# Designing a minibinder for a Bacillus MerR family protein

The binder covers a target surface made of a helical face, rich in glutamines and nonpolar side chains, and a short exposed strand bearing acidic residues. The target is a MerR HTH family regulatory protein from an unclassified Bacillus, or possibly one domain of it. The 65-residue starting binder pairs its first strand with the target's strand and lays its helix against the helical face.

Target sequence: MNISKKNWKIGELAKQTGLSIRTLHHYDQIGLLSPSMYTESGHRIYNEIDIAKLQQIMSLKQLDFSLEKIKEVIENQDFDPIELDVSLRELAFPF

Starting binder: PPKPNEIIRLRLRYELGEDGIHLTVRVEMFRANGSVSERVFPGLMKDYPAFMREVKAEVKEAAAQ

Modelled complex:
Amino acid sequence: MNISKKNWKIGELAKQTGLSIRTLHHYDQIGLLSPSMYTESGHRIYNEIDIAKLQQIMSLKQLDFSLEKIKEVIENQDFDPIELDVSLRELAFPF
Amino acid sequence: PPKPNEIIRLRLRYELGEDGIHLTVRVEMFRANGSVSERVFPGLMKDYPAFMREVKAEVKEAAAQ
């Protein structure tokens, strides 16, 4: 149990991922990644499932997927944040 | 089911470490010629984007073929 926390506030998540808090707010605003929990005072709390989703989002961004396409992937009812298969057929990497 | 236009398929498998800081990501790359390769990232979350940039370079080479 080092930093043993399984739930992260937005600032902690930004620090650990290298993303800005502004980016994480934007992801929440557009419905791409919303925190699973909130503190009693209303602060965003992300759990392990949220982290897995974020890592898939970051992976797809590195593969040049648009946020619109990434949102479609994440919102698919068959989406699994732990294991994702991506088919690449053209240079633009359509799914 | 087969995908006739598929150049490469990636399987991205994520596992958060017990300490909640380290991340393991397994990327399997399935090419149309039947070859399979694997990249594995065990490390800090902040270092993950650099790993994916390396994966992207390999994907772009395969896609440009």

Every structure and outcome here is a computer prediction, untested by experiment. Each step makes substitutions in the current lead, which at first is the starting binder.

1. I7Y changes a loop residue that rests on target R89 and shares a backbone hydrogen bond with target L88, while R13V changes a strand residue grazing target I82 and E83. Can this variant out-bind the current lead? No, the prediction is a tie, so the lead stays. Y7 lies against target D85, and V13 has no steady contact. The binder shifts and forms alternative backbone bonds, which may offset those lost.

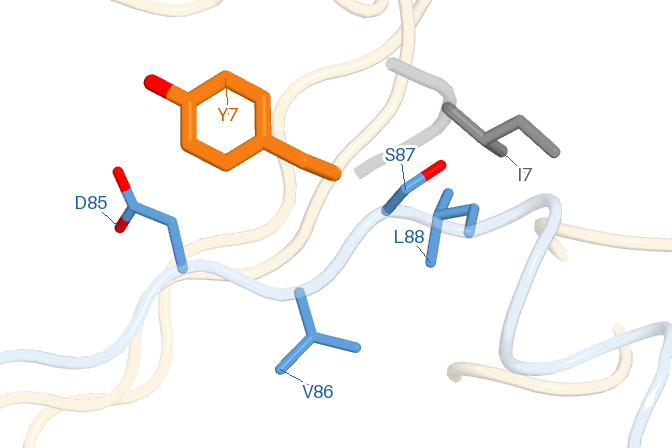
I7Y near target D85, V86, S87 and L88, with the old binder laid onto the new pose; close-ups show the old side chain gray, the new one orange and target residues blue. Throughout, dashed lines are the polar contacts of just the one model drawn; only those that persist from model to model count as bonds in the text.

2. K60E reverses the charge of a helix residue that leans on target F93. Is it harmful or helpful? Helpful, according to the prediction, and the variant becomes the current lead. E60 sits near target D64, whose like charge should repel it, so the local contacts do not explain the gain.

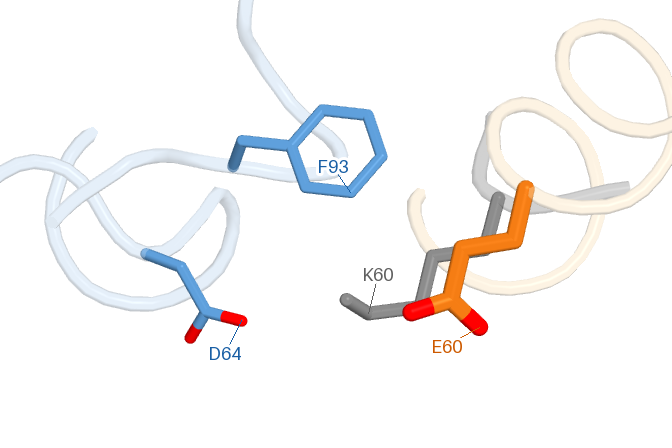
K60E with target D64 and F93.

3. D19E and L23Y alter two loop residues, the first brushing target K5 and the second resting on target Q55. What happens to predicted affinity? It falls. E19 has no steady contact, and Y23 meets target I51. Binder Y14 loses its hydrogen bonds to target Q56 and S59, perhaps because the larger ring at 23 disturbs its surroundings.

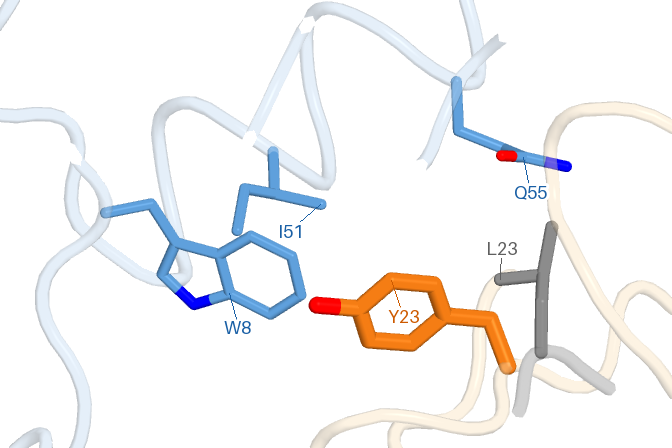
L23Y with target W8, I51 and Q55.

4. L10Y and Y14L both fall in the first strand. L10 nestles against target L63 and L88, while Y14 lies along target Q55 and Q56 and hydrogen-bonds to Q56 and S59. True or false: is the variant predicted to bind less tightly than the current lead? True, and by a wide margin. No reliable bound arrangement emerges. Crowding at 10 or lost polar bonds at 14 could be responsible.

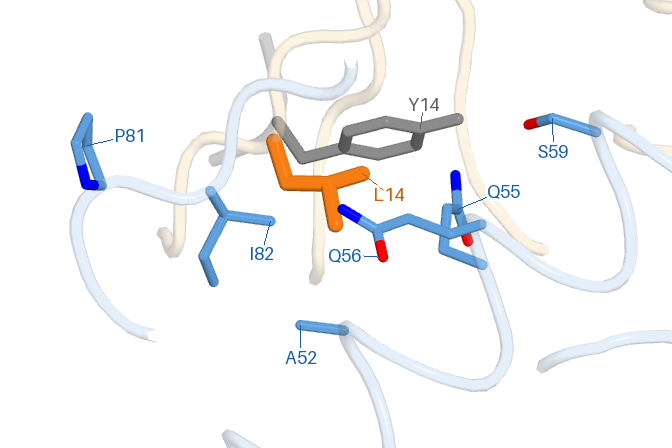
Y14L with target A52, Q55, Q56, S59, P81 and I82.

5. P4D changes a loop residue with no steady target contact, and I8R changes a strand residue that touches target L88 and bonds to its backbone. Can the pair beat the current lead? No, predicted binding is about equal, and neither is kept. D4 stays clear of the target. R8 retains the backbone bond and lies against target R89, where added contact may offset charge repulsion.

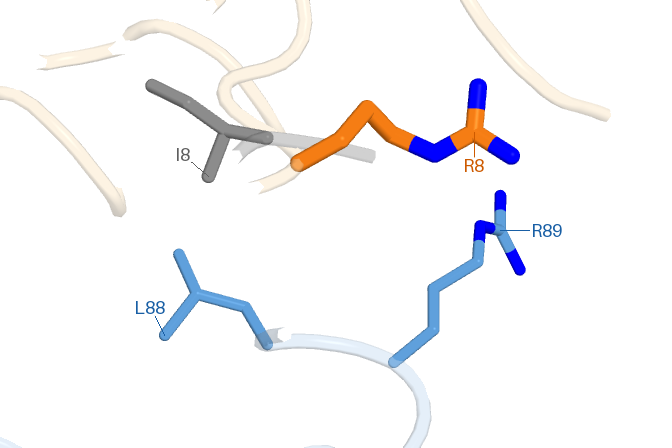
I8R with target L88 and R89.

6. Y14R replaces the strand tyrosine that hydrogen-bonds to target Q56 and S59, and L23A trims the loop leucine touching target Q55. Do they hurt or help? They are predicted to help, and both enter the current lead. R14 keeps the backbone bond to target I82, lies against target A52 and I82, and hydrogen-bonds to target Q55. A23 makes no steady contact. A long, flexible donor plausibly suits this polar patch, with alanine making room, but their contributions cannot be separated.

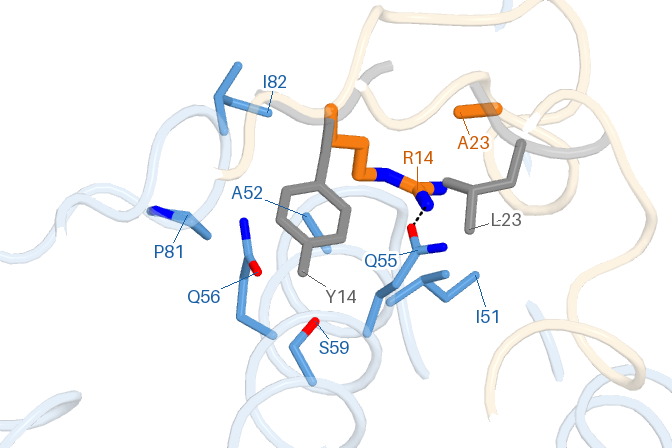
Y14R and L23A with target I51, A52, Q55, Q56, S59, P81 and I82.

7. R53P replaces a helix arginine that hydrogen-bonds to target Q62. How does predicted affinity respond? It drops. P53 has no steady contact, the binder shifts, and its L10 parts from target L63 and L88. Besides removing the hydrogen bond, proline probably distorts the helix, since it lacks the backbone NH that helices rely on.

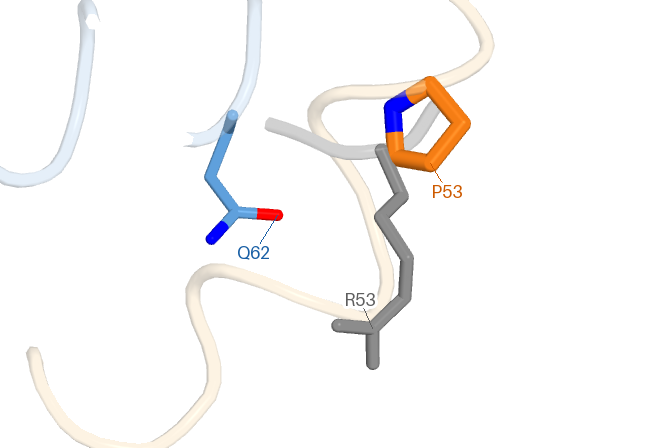
R53P with target Q62.

8. M52L alters a helix residue that fits against target S59, Q62 and L63. Is it true that predicted binding weakens? Yes, greatly. L52 still touches target S59 and Q62 but misses L63, as does binder L10 once the pose shifts. Methionine's long, unbranched chain seems to reach where the equally nonpolar leucine cannot.

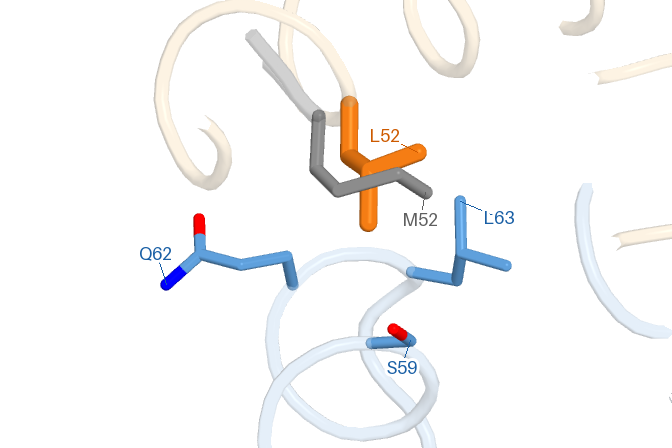
M52L with target S59, Q62 and L63.

9. R14F replaces the strand arginine bonded to target Q55, and V59A shortens a helix residue resting on target L88. Can this variant outdo the current lead? No, it falls far short in the prediction. F14 touches target Q55, Q56 and I82 but offers no side-chain hydrogen bond, and A59 hardly reaches target L88. Either loss could matter.

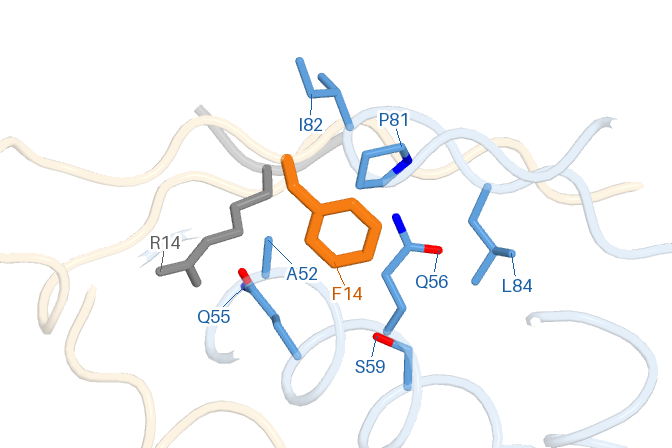
R14F with target A52, Q55, Q56, S59, P81, I82 and L84.

10. L10R changes the strand leucine lying against target L63 and L88, and P49I changes a helix proline touching target M58 and Q62. Is the combination harmful or helpful? Very harmful, the prediction says. The binder finds no convincing placement. Burying a charge among leucines is a likely cost, though P49I may contribute.

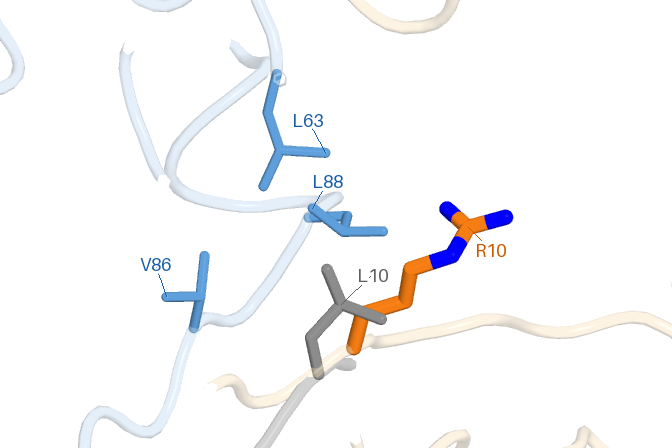
L10R near target L63, V86 and L88, with the variant laid onto the earlier design's pose.

11. Y48L and P49Q change neighbors in the helix. Y48 covers target Q55, M58 and S59 and hydrogen-bonds to S59, while P49 touches target M58 and Q62. Which way does predicted affinity move? It declines. Q49 preserves proline's contacts, but L48 reaches only target Q55, so the missing ring and hydroxyl are the likelier cause.

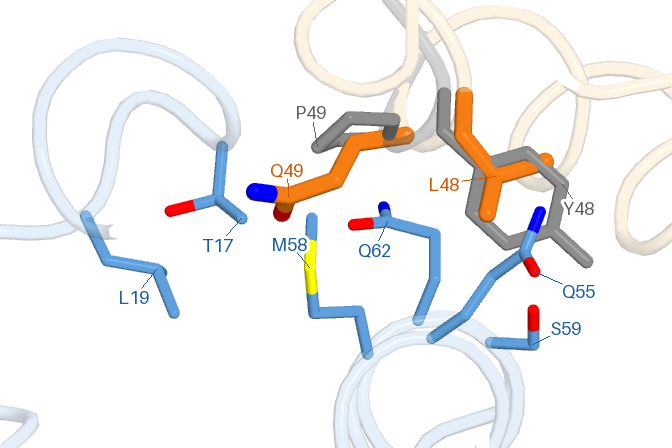
Y48L and P49Q with target T17, L19, Q55, M58, S59 and Q62.

12. R11Y replaces a strand arginine that touches target E83 and forms a salt bridge with target D85, and V25L enlarges a second-strand residue skimming target Q55. True or false: is weaker binding expected? True, much weaker. Y11 still touches target E83, L25 has no steady contact, and the strand pairing shifts. The lost charge attraction may have helped keep the strands aligned.

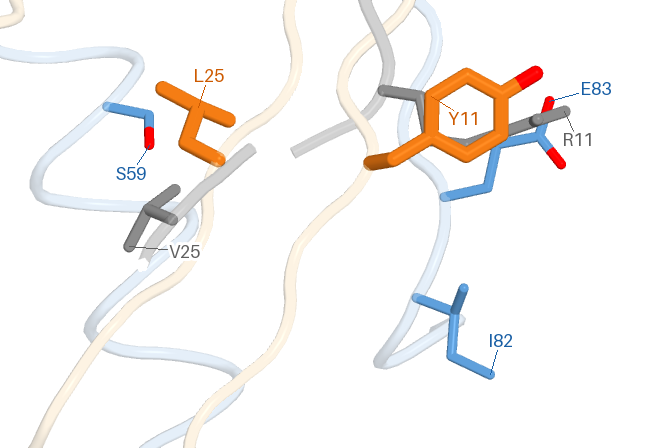
R11Y and V25L near target S59, I82 and E83, with the old binder laid onto the new pose.

13. I8F changes the strand residue that now rests on target R89 and bonds to the backbone of target L88. Can it out-bind the current lead? No, it is predicted to fall short. F8 lies against target L63 and F93 and gives up the backbone bond, while binder L10 loses target L63. The ring apparently gains nonpolar contact at the expense of strand pairing.

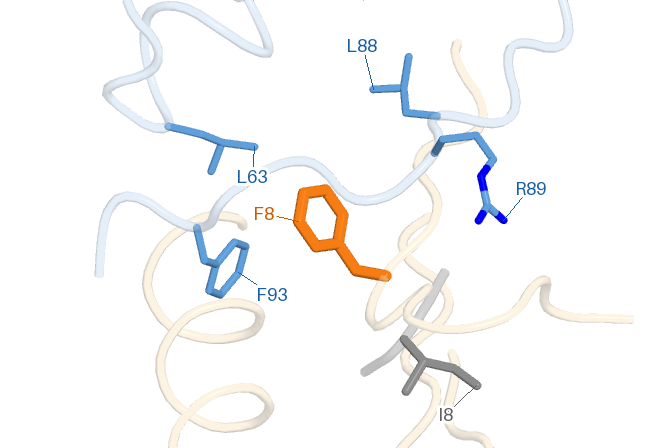
I8F with target L63, L88, R89 and F93.

14. L10F enlarges the strand leucine touching target L63 and L88, and F41M changes a third-strand residue that grazes target Q55. Do they help or harm? They do great harm to predicted binding. In a shifted pose, F10 meets target F65 and L88, while M41 reaches target S59, Q62 and L63. The new contacts may reflect a poorer overall fit, which either substitution could cause.

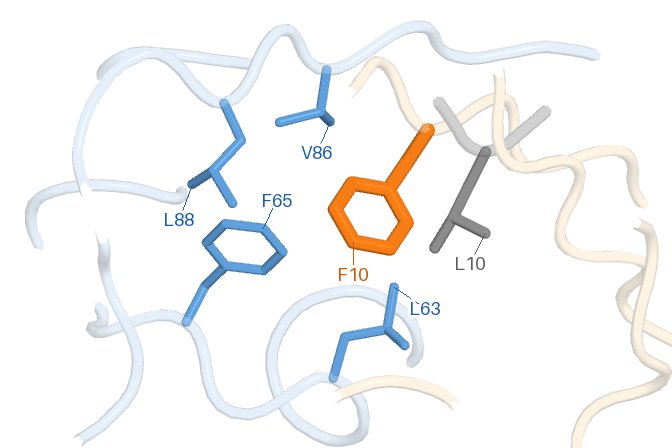
L10F with target L63, F65, V86 and L88.

15. L10M replaces that same leucine, and K46N changes a helix residue that rests on target T17 and bonds to the backbone of target Q16. What becomes of predicted affinity? It falls steeply. M10 keeps leucine's partners, and N46 keeps the backbone bond but leaves target T17. Binder R53 also loses its bond to target Q62. These modest changes do not readily explain so large a drop.

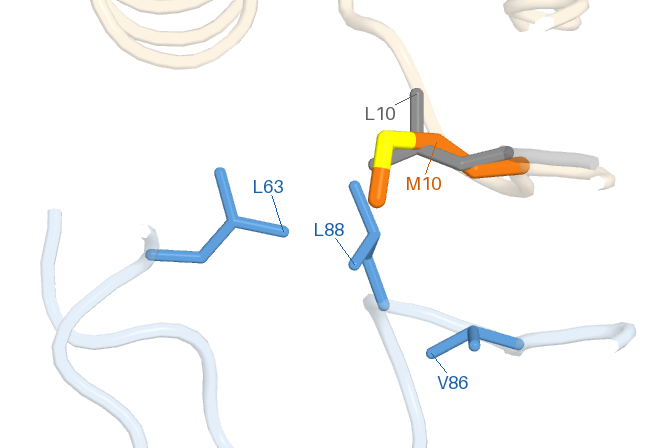
L10M with target L63, V86 and L88.

16. L12V shortens a strand residue that touches target L84 and hydrogen-bonds through its backbone to target L84 and Q56. L44P changes a loop residue with no steady target contact. Is it true that this variant should bind less tightly? No, it is predicted to bind more tightly, and it becomes the current lead. V12 keeps both bonds and settles against target Q56, while P44 stays clear of the target. Valine favors strands and proline can stiffen loops, so either may help.

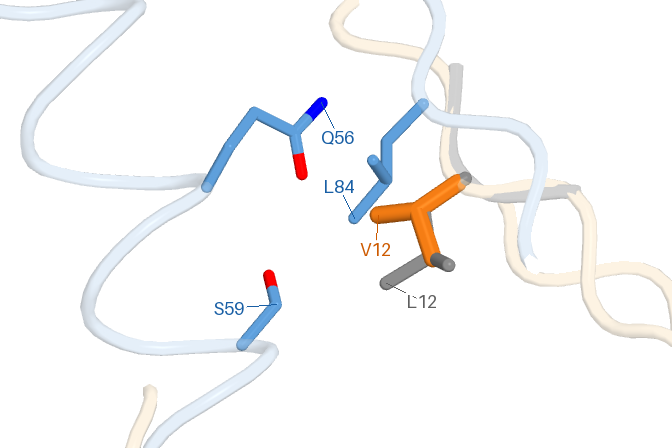
L12V with target Q56, S59 and L84.

17. R9K alters a strand arginine that forms a salt bridge with target D85, and Y48I replaces the helix tyrosine bonded to target S59. Can this variant surpass the current lead? No, its predicted binding is weaker. K9 keeps the salt bridge, whereas I48 touches only target Q55. As in step 11, the loss of tyrosine's reach and hydroxyl looks the likelier cause.

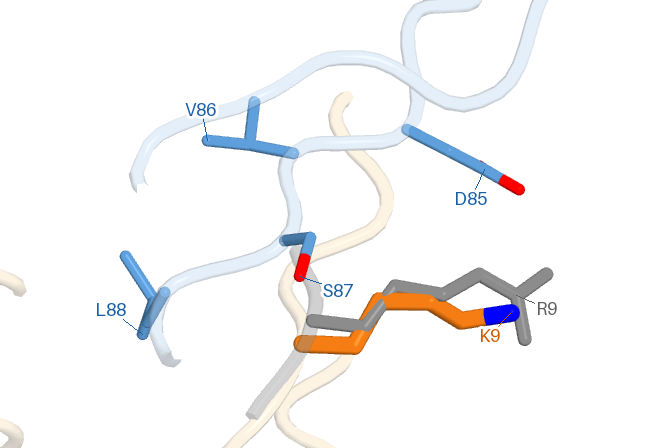
R9K with target D85, V86, S87 and L88.

18. V12L restores leucine at the strand position touching target Q56, and Y48F removes the helix tyrosine's hydroxyl, which bonds to target S59. Is this harmful or helpful? Strongly harmful, by prediction. L12 keeps its backbone bond to target L84 but loses Q56. F48 still covers target M58 and S59, without the hydrogen bond or the Q55 contact. The hydroxyl probably matters, though the reversal at 12 may share the blame.

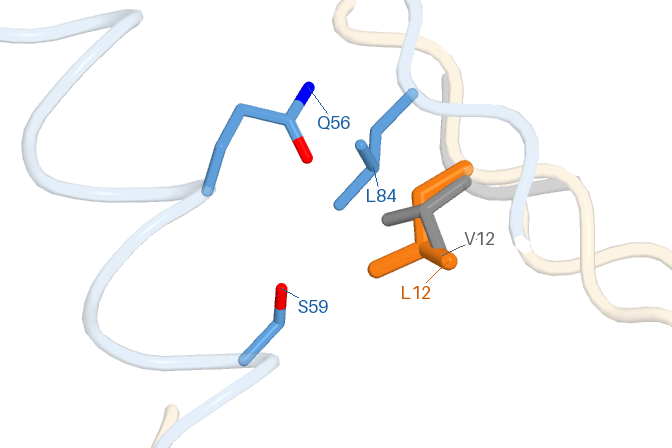
V12L with target Q56, S59 and L84.

19. D19S changes the loop residue brushing target K5, and K46E reverses the charge of the helix residue that meets target Q16 and T17. How does predicted affinity change? It holds about steady, and the current lead stays. S19 skims target K5 and W8, while E46 loses the backbone bond and only grazes target K15 through G18. A new hydrogen bond from binder H22 to target Q16 may compensate.

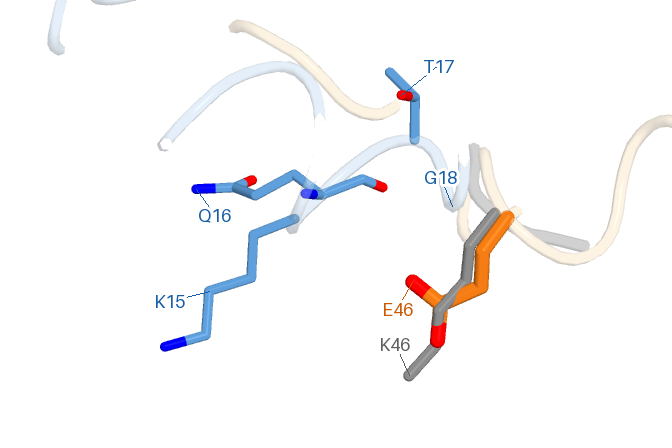
K46E with target K15, Q16, T17 and G18.

The best design overall is the lead from step 16, carrying L12V, Y14R, L23A, L44P and K60E. Its predicted binding is far better than the starting binder's, and its interface is modelled with confidence.

Final binder: PPKPNEIIRLRVRRELGEDGIHATVRVEMFRANGSVSERVFPGPMKDYPAFMREVKAEVEEAAAQ

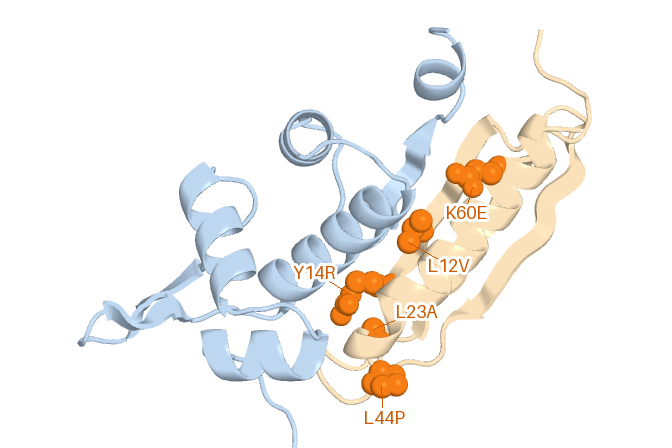
The final complex, with the target pale blue, the binder pale orange and the side chains that differ from the start as orange spheres.

The predictions favor a binder strand whose positions 8, 10, 12 and 14 pair with the backbone of target L88, V86, L84 and I82. They favor leucine at 10 against target L63 and L88, although every replacement there came with a second substitution. Positive side chains at 9 and 11 suit target D85. Valine at 12 and a hydrogen-bonding arginine at 14 suit target Q56 and Q55, each having arrived with a partner, proline at 44 and alanine at 23 respectively.

On the binder's helix, the predictions favor tyrosine at 48 to bond with target S59, methionine at 52 to reach target L63, and arginine at 53 to bond with target Q62. Glutamate at 60 is preferred to lysine for reasons that remain unclear. They argue against phenylalanine at 8, bulky or charged residues at 10, losing the hydroxyl at 48, leucine at 52 and proline at 53.